The starting design is a 64-residue minibinder that sits against phosphoheptose isomerase from an unclassified member of the Elusimicrobiota.

Target sequence: MKQRIEKIIKDSIETKQTILKEYVPVIEKISQLLIEAYKNKKKIVVFGNGGSAADAQHLAAELVVRFEKDRRSLDCLALSTNTSTITAIGNDYGFEQVFSKQIESAVNEGDVVIGISTSGNSKNVILAMEQARKQKAVTVAWTGKTGGKLKDAVDLCIGIPSENTARIQEGHVLLIHIISKLIEEELFK

Starting binder: GTYEFTYQIYILAFMKLSNPNLSAEEVIKKFVKRFSDTGDPNDPENKKIIKKAKKLYKEAKAQQ

The two are predicted to dock like this:
């Protein structure tokens, strides 16, 4: 059991070492995009399934409430929170439309839409990105190594350098905290 | 679109950085299709955006 625990921890470390070596430029790009969106009174809309639904809510909490500074709220909407909306869409339209249906009313031109899918192939995320694109939003995907179908369907794809869902989600949480810190520091000097 | 011209220019620059293998003209066409009201490069509003973007890209290239 100890050797299995050590291997998991080592895999997590190795993933972050690759992020440090190769991913700093793309993390800078998304951070600057989000900062500029907020300067122009746009918002972030974020969504995903399962653990990625939790990640979406985590990002929203860091921006709406605070990260490390006491400051005004930043507009970030996670689409995983209204269970009445989610169940009604599932019942009336099918679960594939759970995020795209909400985007119809939530997303304005120039907003930034972040779809989180560790495989890059979650159909409800892909459909949501198609809808966001029609509404002239800037589209960003957070995925695993391959990017799946999302890689070619969005304006920017950040593929955490692992094929293991758990290691990918550890990388997504790292993105949440890096981005939250940079946005907060830049907007509230 | 209905948002500030300065933000539109930033999104255009972001698209160029995200597509380093596309020409400036290809990036401009992609921007107009994605983010303009009509998607038509011959629309008068889009001609203004295209003209400004071409000027900025030409000036940036000349400084290299």
């Amino acid at each position: 059991m100890k050797q299995r625990i050590e291997k998991i921890i080592k895999d997590s470390i190795e993933t972050k070492q690759t992020i440090l070596k190769e991913y700093v430029p793309v993390i800078e790009k998304i951070s600057q995009l989000l900062i500029e969106a907020y300067k122009n009174k746009k918002k972030i809309v974020v969504f995903g399934n399962g653990g990625s639904a939790a990640d979406a809510q985590h990002l929203a909490a860091e921006l709406v409430v605070r990260f490390e500074k006491d400051r005004r709220s930043l507009d970030c909407l996670a689409l995983s929170t209204n269970t009445s909306t989610i169940t009604a869409i599932g019942n009336d339209y099918g679960f594939e439309q759970v995020f795209s249906k909400q985007i119809e009313s939530a997303v304005n031109e120039g907003d930034v839409v972040i779809g989180i899918s560790t495989s890059g192939n979650s159909k409800n995320v892909i459909l949501a990105m198609e809808q966001a694109r029609k509404q002239k939003a800037v589209t960003v995907a957070w995925t695993g190594k391959t990017g799946g179908k999302l890689k070619d369907a969005v304006d920017l794809c950040i593929g955490i350098p692992s094929e293991n869902t758990a290691r990918i989600q550890e990388g997504h949480v790292l993105l949440i905290h890096i981005i939250s810190k940079l946005i907060e520091e830049e907007l509230f000097k | 679109g209905t948002y500030e011209f300065t933000y539109q220019i930033y999104i255009l620059a972001f698209m160029k950085l995200s597509n380093p293998n596309l020409s400036a003209e290809e990036v401009i066409k992609k921007f107009v299709k994605r983010f303009s009201d009509t998607g038509d490069p011959n629309d008068p509003e889009n001609k203004k955006i295209i003209k400004k973007a071409k000027k900025l890209y030409k000036e940036a290239k000349a400084q290299q």

The binder's first helix lays Y7, Y10, I11, F14 and L17 across a surface formed by the target's helical residues from K29 to N40 and its strand residues V138 and L156. Binder Y3 rests against target loops, while R34 and F35 of the second helix, with the loop that follows, meet the region around target K136 and D155. All structures and binding outcomes here come from computational prediction of the complex, not from measurement. Each variant is made from the incumbent, the best design so far.

How would F35→V change the binder's engagement with the target? It is predicted to weaken engagement. In the second helix, the phenylalanine ring lies against target K136 and V138, and with valine the binder has no reliably modelled placement. A short, branched side chain probably cannot span the same gap, and it is less suited to a helix.

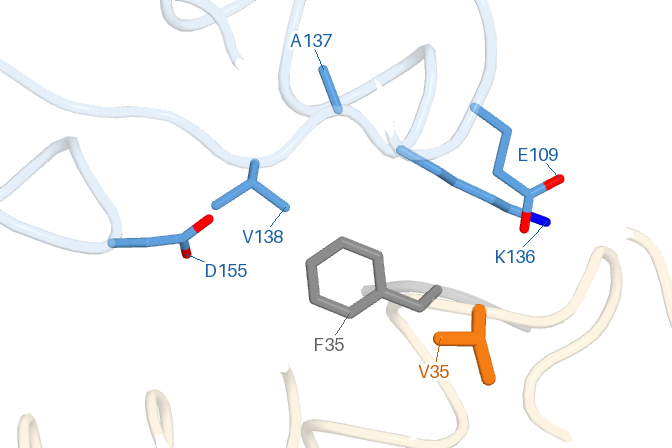
F35→V, with the old side chain in gray, the new one in orange, and target residues including K136 and V138 in blue. Each close-up shows one of several predicted models, with close polar atoms joined by dashes; the discussion ignores those that don't recur across predictions.

What is the expected affinity change for the R34→K variant? A decrease. Binder R34, also in the second helix, forms a salt bridge with target D155 and a hydrogen bond to the backbone of A137, despite lying against the like-charged R133. Lysine keeps the charge, but the docking becomes uncertain, which suggests that arginine's reach and forked hydrogen-bonding tip matter too.

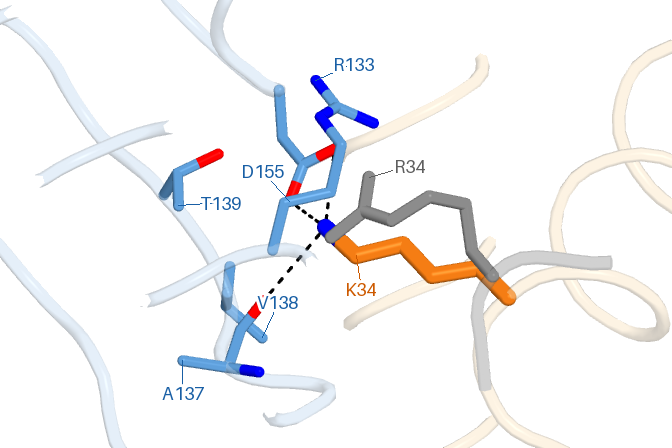
R34→K beside target R133, A137 and D155.

Any binding penalty from L17→F? Yes, a penalty is predicted. This first-helix leucine leans on target K29 and hydrogen-bonds to it through the binder's backbone. The variant finds no convincing position, so its contacts cannot explain the loss, though the ring may be too bulky here.

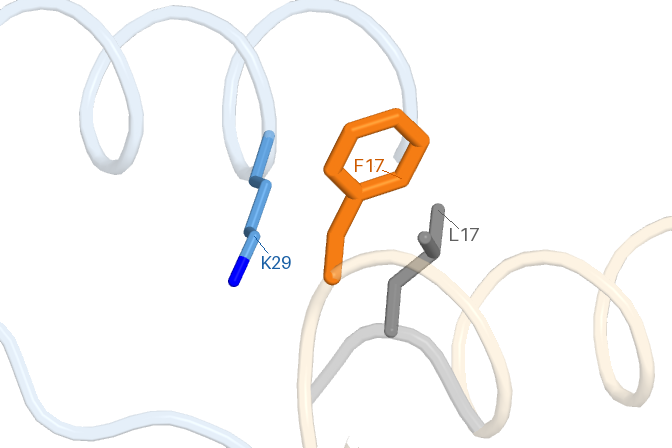
L17→F near target K29, with the variant laid onto the earlier design's pose.

Does F35→W leave binding unchanged? No, predicted binding goes down. Tryptophan keeps an aromatic side chain where phenylalanine meets target K136 and V138, yet the complex is no longer well defined. The fused rings may be too large for the space.

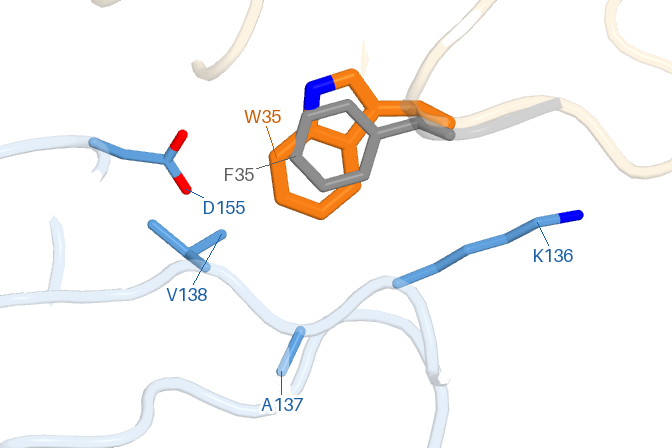
F35→W among target K136, A137, V138 and D155.

Does Y3→L compromise binding? It doesn't; it strengthens predicted binding, and this variant becomes the incumbent. In the binder's opening loop, tyrosine touches target K42, E109 and G110, whereas leucine keeps E109 and G110 and lets go of K42. A smaller nonpolar group may settle more comfortably against this target loop.

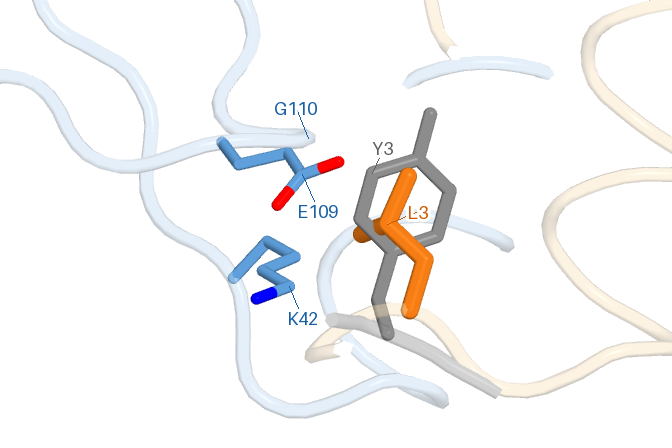
Y3→L beside target K42, E109 and G110.

How would F35→Y change the binder's engagement with the target? It strengthens modelled engagement and is carried forward with L3. In the incumbent, phenylalanine rests on target K136, A137 and V138. Tyrosine lies against E109 and K136 and hydrogen-bonds to the backbone of K136 and A137, so the likely benefit is a similar ring with a hydroxyl that satisfies exposed backbone groups. Nearby, binder R34 shifts its packing from target R133 to K136, binder S36 loses its backbone hydrogen bond to K136, and binder D37 is no longer close to the like charge of target E109.

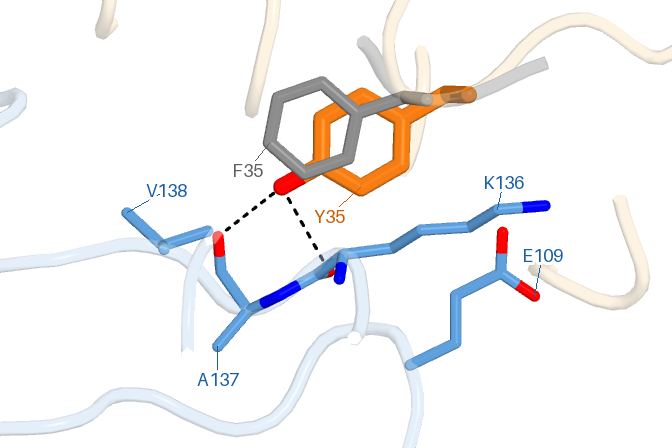
F35→Y with target E109, K136, A137 and V138.

What is the expected affinity change for L17→F on this new incumbent? A decrease. Leucine's backbone hydrogen bond to target K29 gives way to ring contacts with P25, V26, K29 and L156. Binder F14 also gains contact with target I30, V140 and D155, but binder Y10 loses both its packing on target L33 and its hydrogen bond to that residue's backbone. The ring seems to reseat the first helix at a cost that the added contacts do not repay.

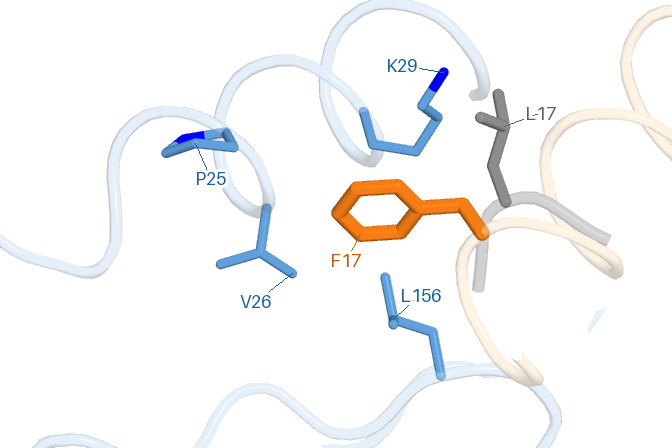
L17→F among target P25, V26, K29 and L156.

Any binding penalty from G1→N? Yes, there is a computed penalty. The binder's first residue only grazes target E109, whether it is glycine or asparagine, so the contacts do not explain the drop.

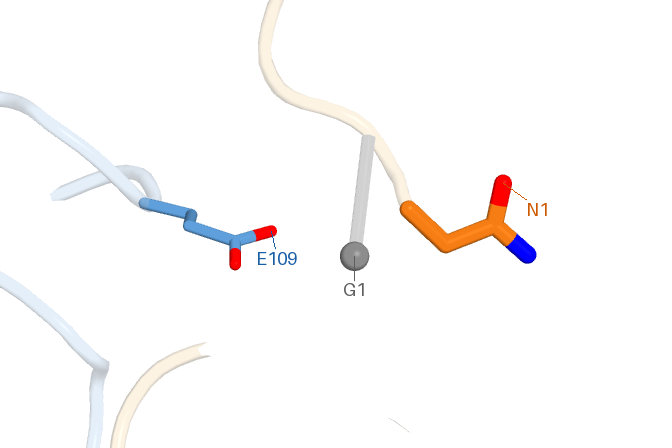
G1→N near target E109.

Do G1→S and I9→V together leave binding unchanged? No, predicted binding goes up, and both mutations join the incumbent. Serine hydrogen-bonds to target E109, which glycine merely brushes. Position 9, in the first helix, has no consistent contact with the target before or after. The new bond is a plausible cause, but neither mutation is tested alone, so the gain belongs to the pair.

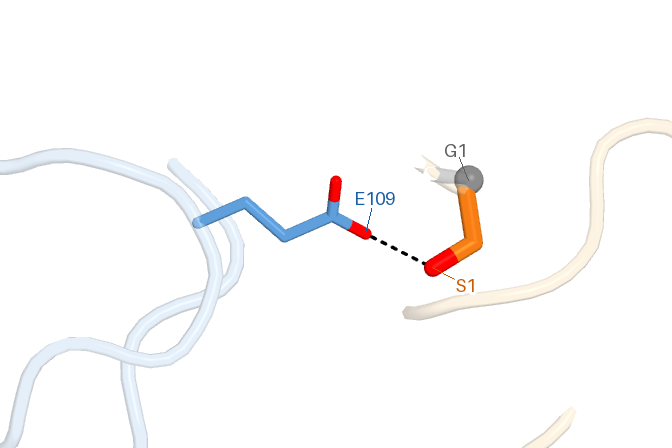
G1→S near target E109.

Does L3→K compromise binding? Yes, predicted binding is badly compromised. Leucine nestles against target E109 and G110, while the lysine variant has no dependable bound arrangement. Although E109 offers an opposite charge, target K42 is also nearby, and the site appears to prefer uncharged packing.

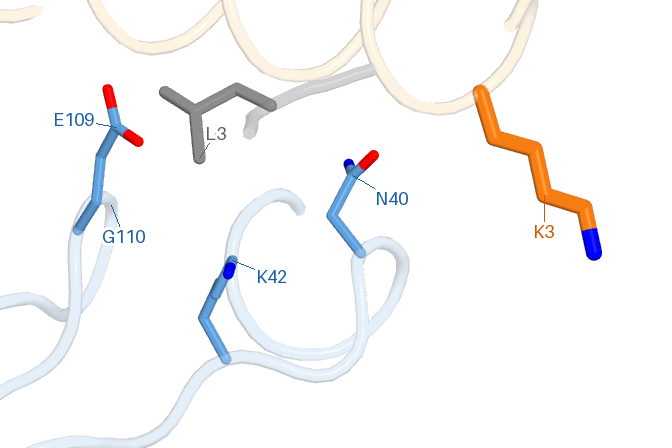
L3→K overlaid on the earlier design's pose, near target K42, E109 and G110.

How would M15→A change the binder's engagement with the target? It is predicted to weaken engagement greatly. This first-helix methionine makes only glancing contact with target D155, yet with alanine the binder's placement becomes uncertain. So little contact does not account for the loss; methionine may instead support the binder's own fold.

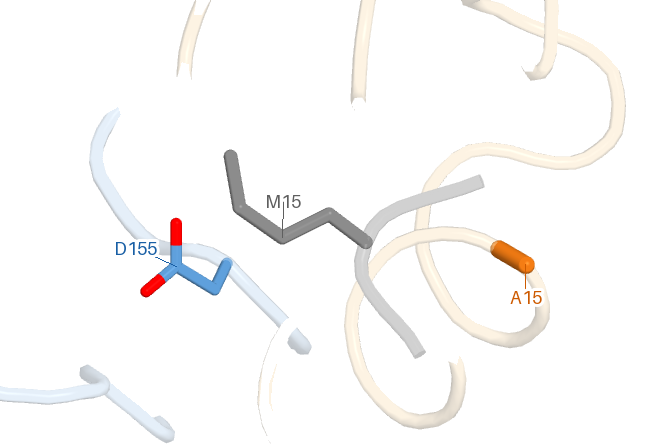
M15→A near target D155, superimposed on the earlier design's pose.

What is the expected affinity change for the variant combining R34→Y and Y35→Q? A large decrease. Tyrosine at 34 rests on target R133, giving up arginine's salt bridge to D155, hydrogen bond to the A137 backbone and packing on K136. Glutamine at 35 still touches target K136 and bonds to the A137 backbone, but loses the E109 contact and the bond to the K136 backbone. This variant alone cannot divide the cost between the mutations.

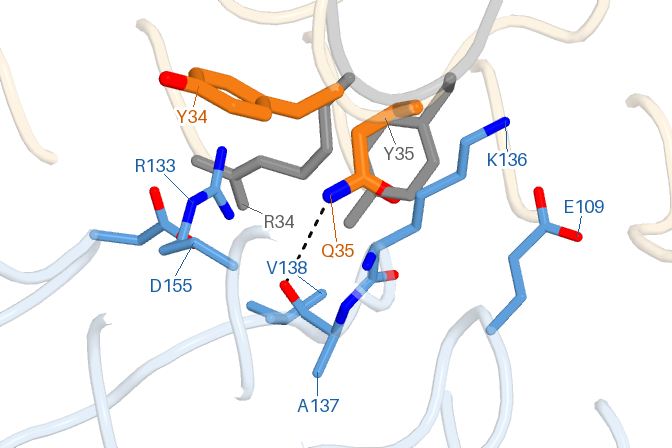
R34→Y and Y35→Q with target E109, R133, K136, A137 and D155.

Any binding penalty from Y7→R? Yes, a heavy one is predicted. From the first helix, Y7 fits among target E36, A37, N40, K42 and G110 and hydrogen-bonds to the backbone of G110. Arginine yields no trustworthy docking, perhaps because a flexible, charged chain fills this niche poorly and brings positive charge toward K42.

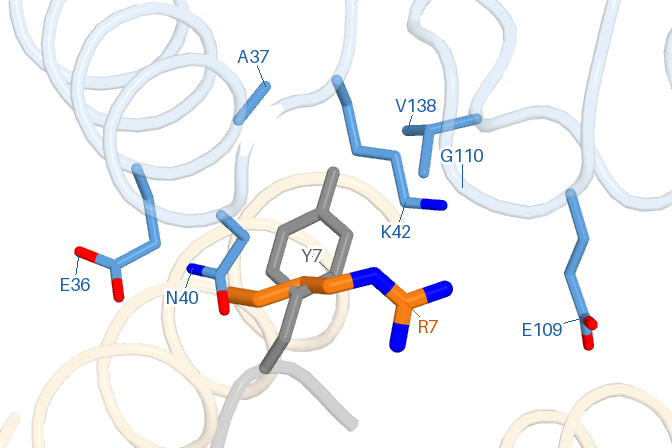
Y7→R laid onto the earlier design's pose, among target E36, A37, N40, K42 and G110.

Does R34→Y alone leave binding unchanged? No, computed binding falls steeply. Tyrosine again trades arginine's links to target K136, A137 and D155 for contact with R133. Binder Y35, though unmutated, also loses its packing on target E109 and its bond to the K136 backbone. Replacing R34 is thus enough for a large loss, and the arginine may help hold its neighbour in place.

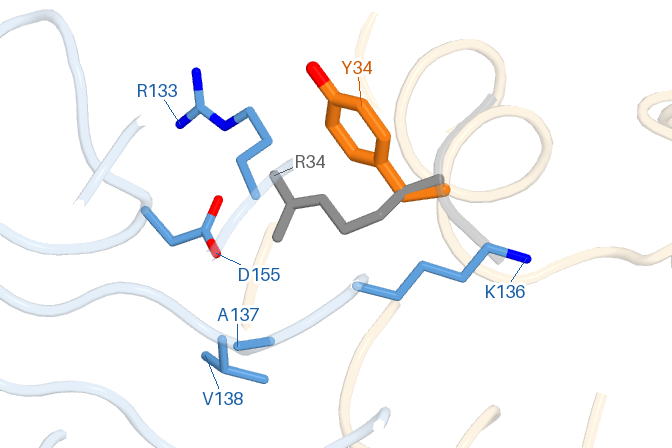
R34→Y beside target R133, K136, A137 and D155.

Does K16→F compromise binding? No, predicted binding stays about the same, and the incumbent keeps its lysine. Neither side chain makes lasting contact with the target from this first-helix position, which probably explains why so large a chemical change is tolerated.

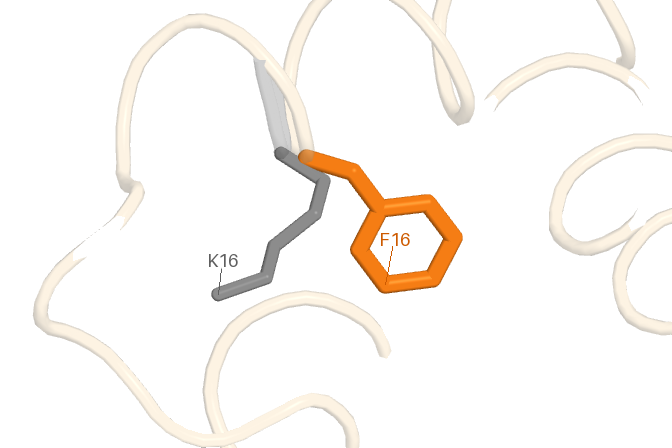
K16→F, with no target residue close enough to be drawn.

How would S1→H change the binder's engagement with the target? It weakens modelled engagement. Histidine loses serine's hydrogen bond to target E109 and finds no stable partner, and binder T2 loses its backbone hydrogen bond to E109 as well. A small hydroxyl side chain may let the chain end tuck in where histidine or asparagine cannot.

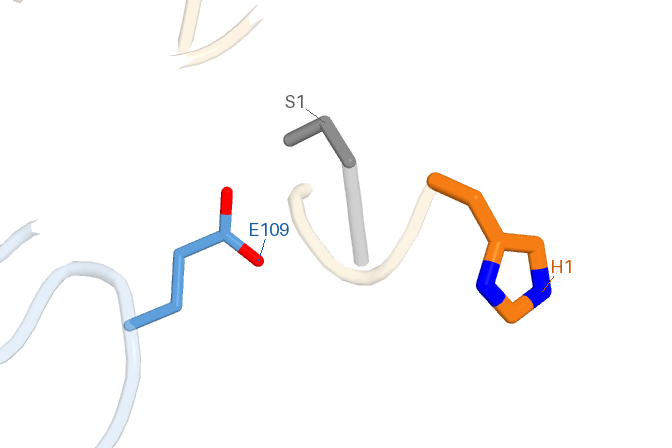
S1→H near target E109.

What is the expected affinity change for the variant combining T6→H and Y7→F? A large decrease. In the first helix, T6 only skims target N40, while Y7 fills the niche between target E36 and G110. The variant cannot be placed with confidence. Phenylalanine lacks the hydroxyl to bond with the G110 backbone, and histidine could crowd N40, but the two effects cannot be separated.

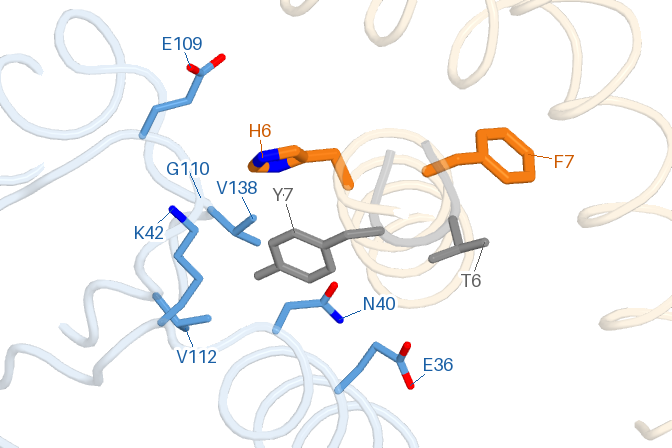
T6→H and Y7→F overlaid on the earlier design's pose, near target E36, N40, K42 and G110.

The best design of the series carries G1→S, Y3→L, I9→V and F35→Y. It has a confidently modelled interface and is predicted to bind far better than the start.

Final binder: STLEFTYQVYILAFMKLSNPNLSAEEVIKKFVKRYSDTGDPNDPENKKIIKKAKKLYKEAKAQQ

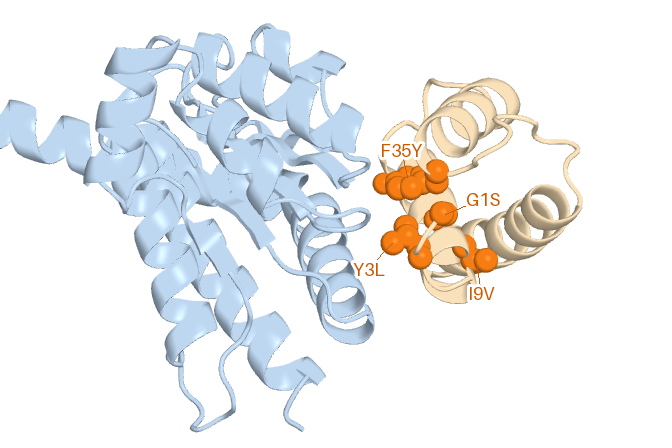
The whole final complex, with the target in pale blue, the binder in pale orange, and the side chains that differ from the start as orange spheres.

For this target, the predictions favor a helix that covers the nonpolar patch at target L33, V138 and L156, flanked by well-placed polar contacts. Binder Y10, I11, F14 and S18 provide that cover, though none is varied here. Tyrosine at binder position 7 fills the adjoining niche and bonds to the backbone of target G110. In the second helix, the predictions favor arginine at 34, reaching target D155 and A137, and tyrosine at 35, bonding to the backbone of K136 and A137. Against the target loop at E109 and G110, they favor serine at binder position 1 and nonpolar leucine at 3. Methionine is worth keeping at 15 despite its slight contact, as is leucine at 17, while position 16 tolerates phenylalanine.

The predictions disfavor positive side chains at binder positions 3 and 7, asparagine or histidine at 1, lysine or tyrosine at 34, and valine or tryptophan at 35. They also disfavor phenylalanine at 17, even though it can touch more of the target.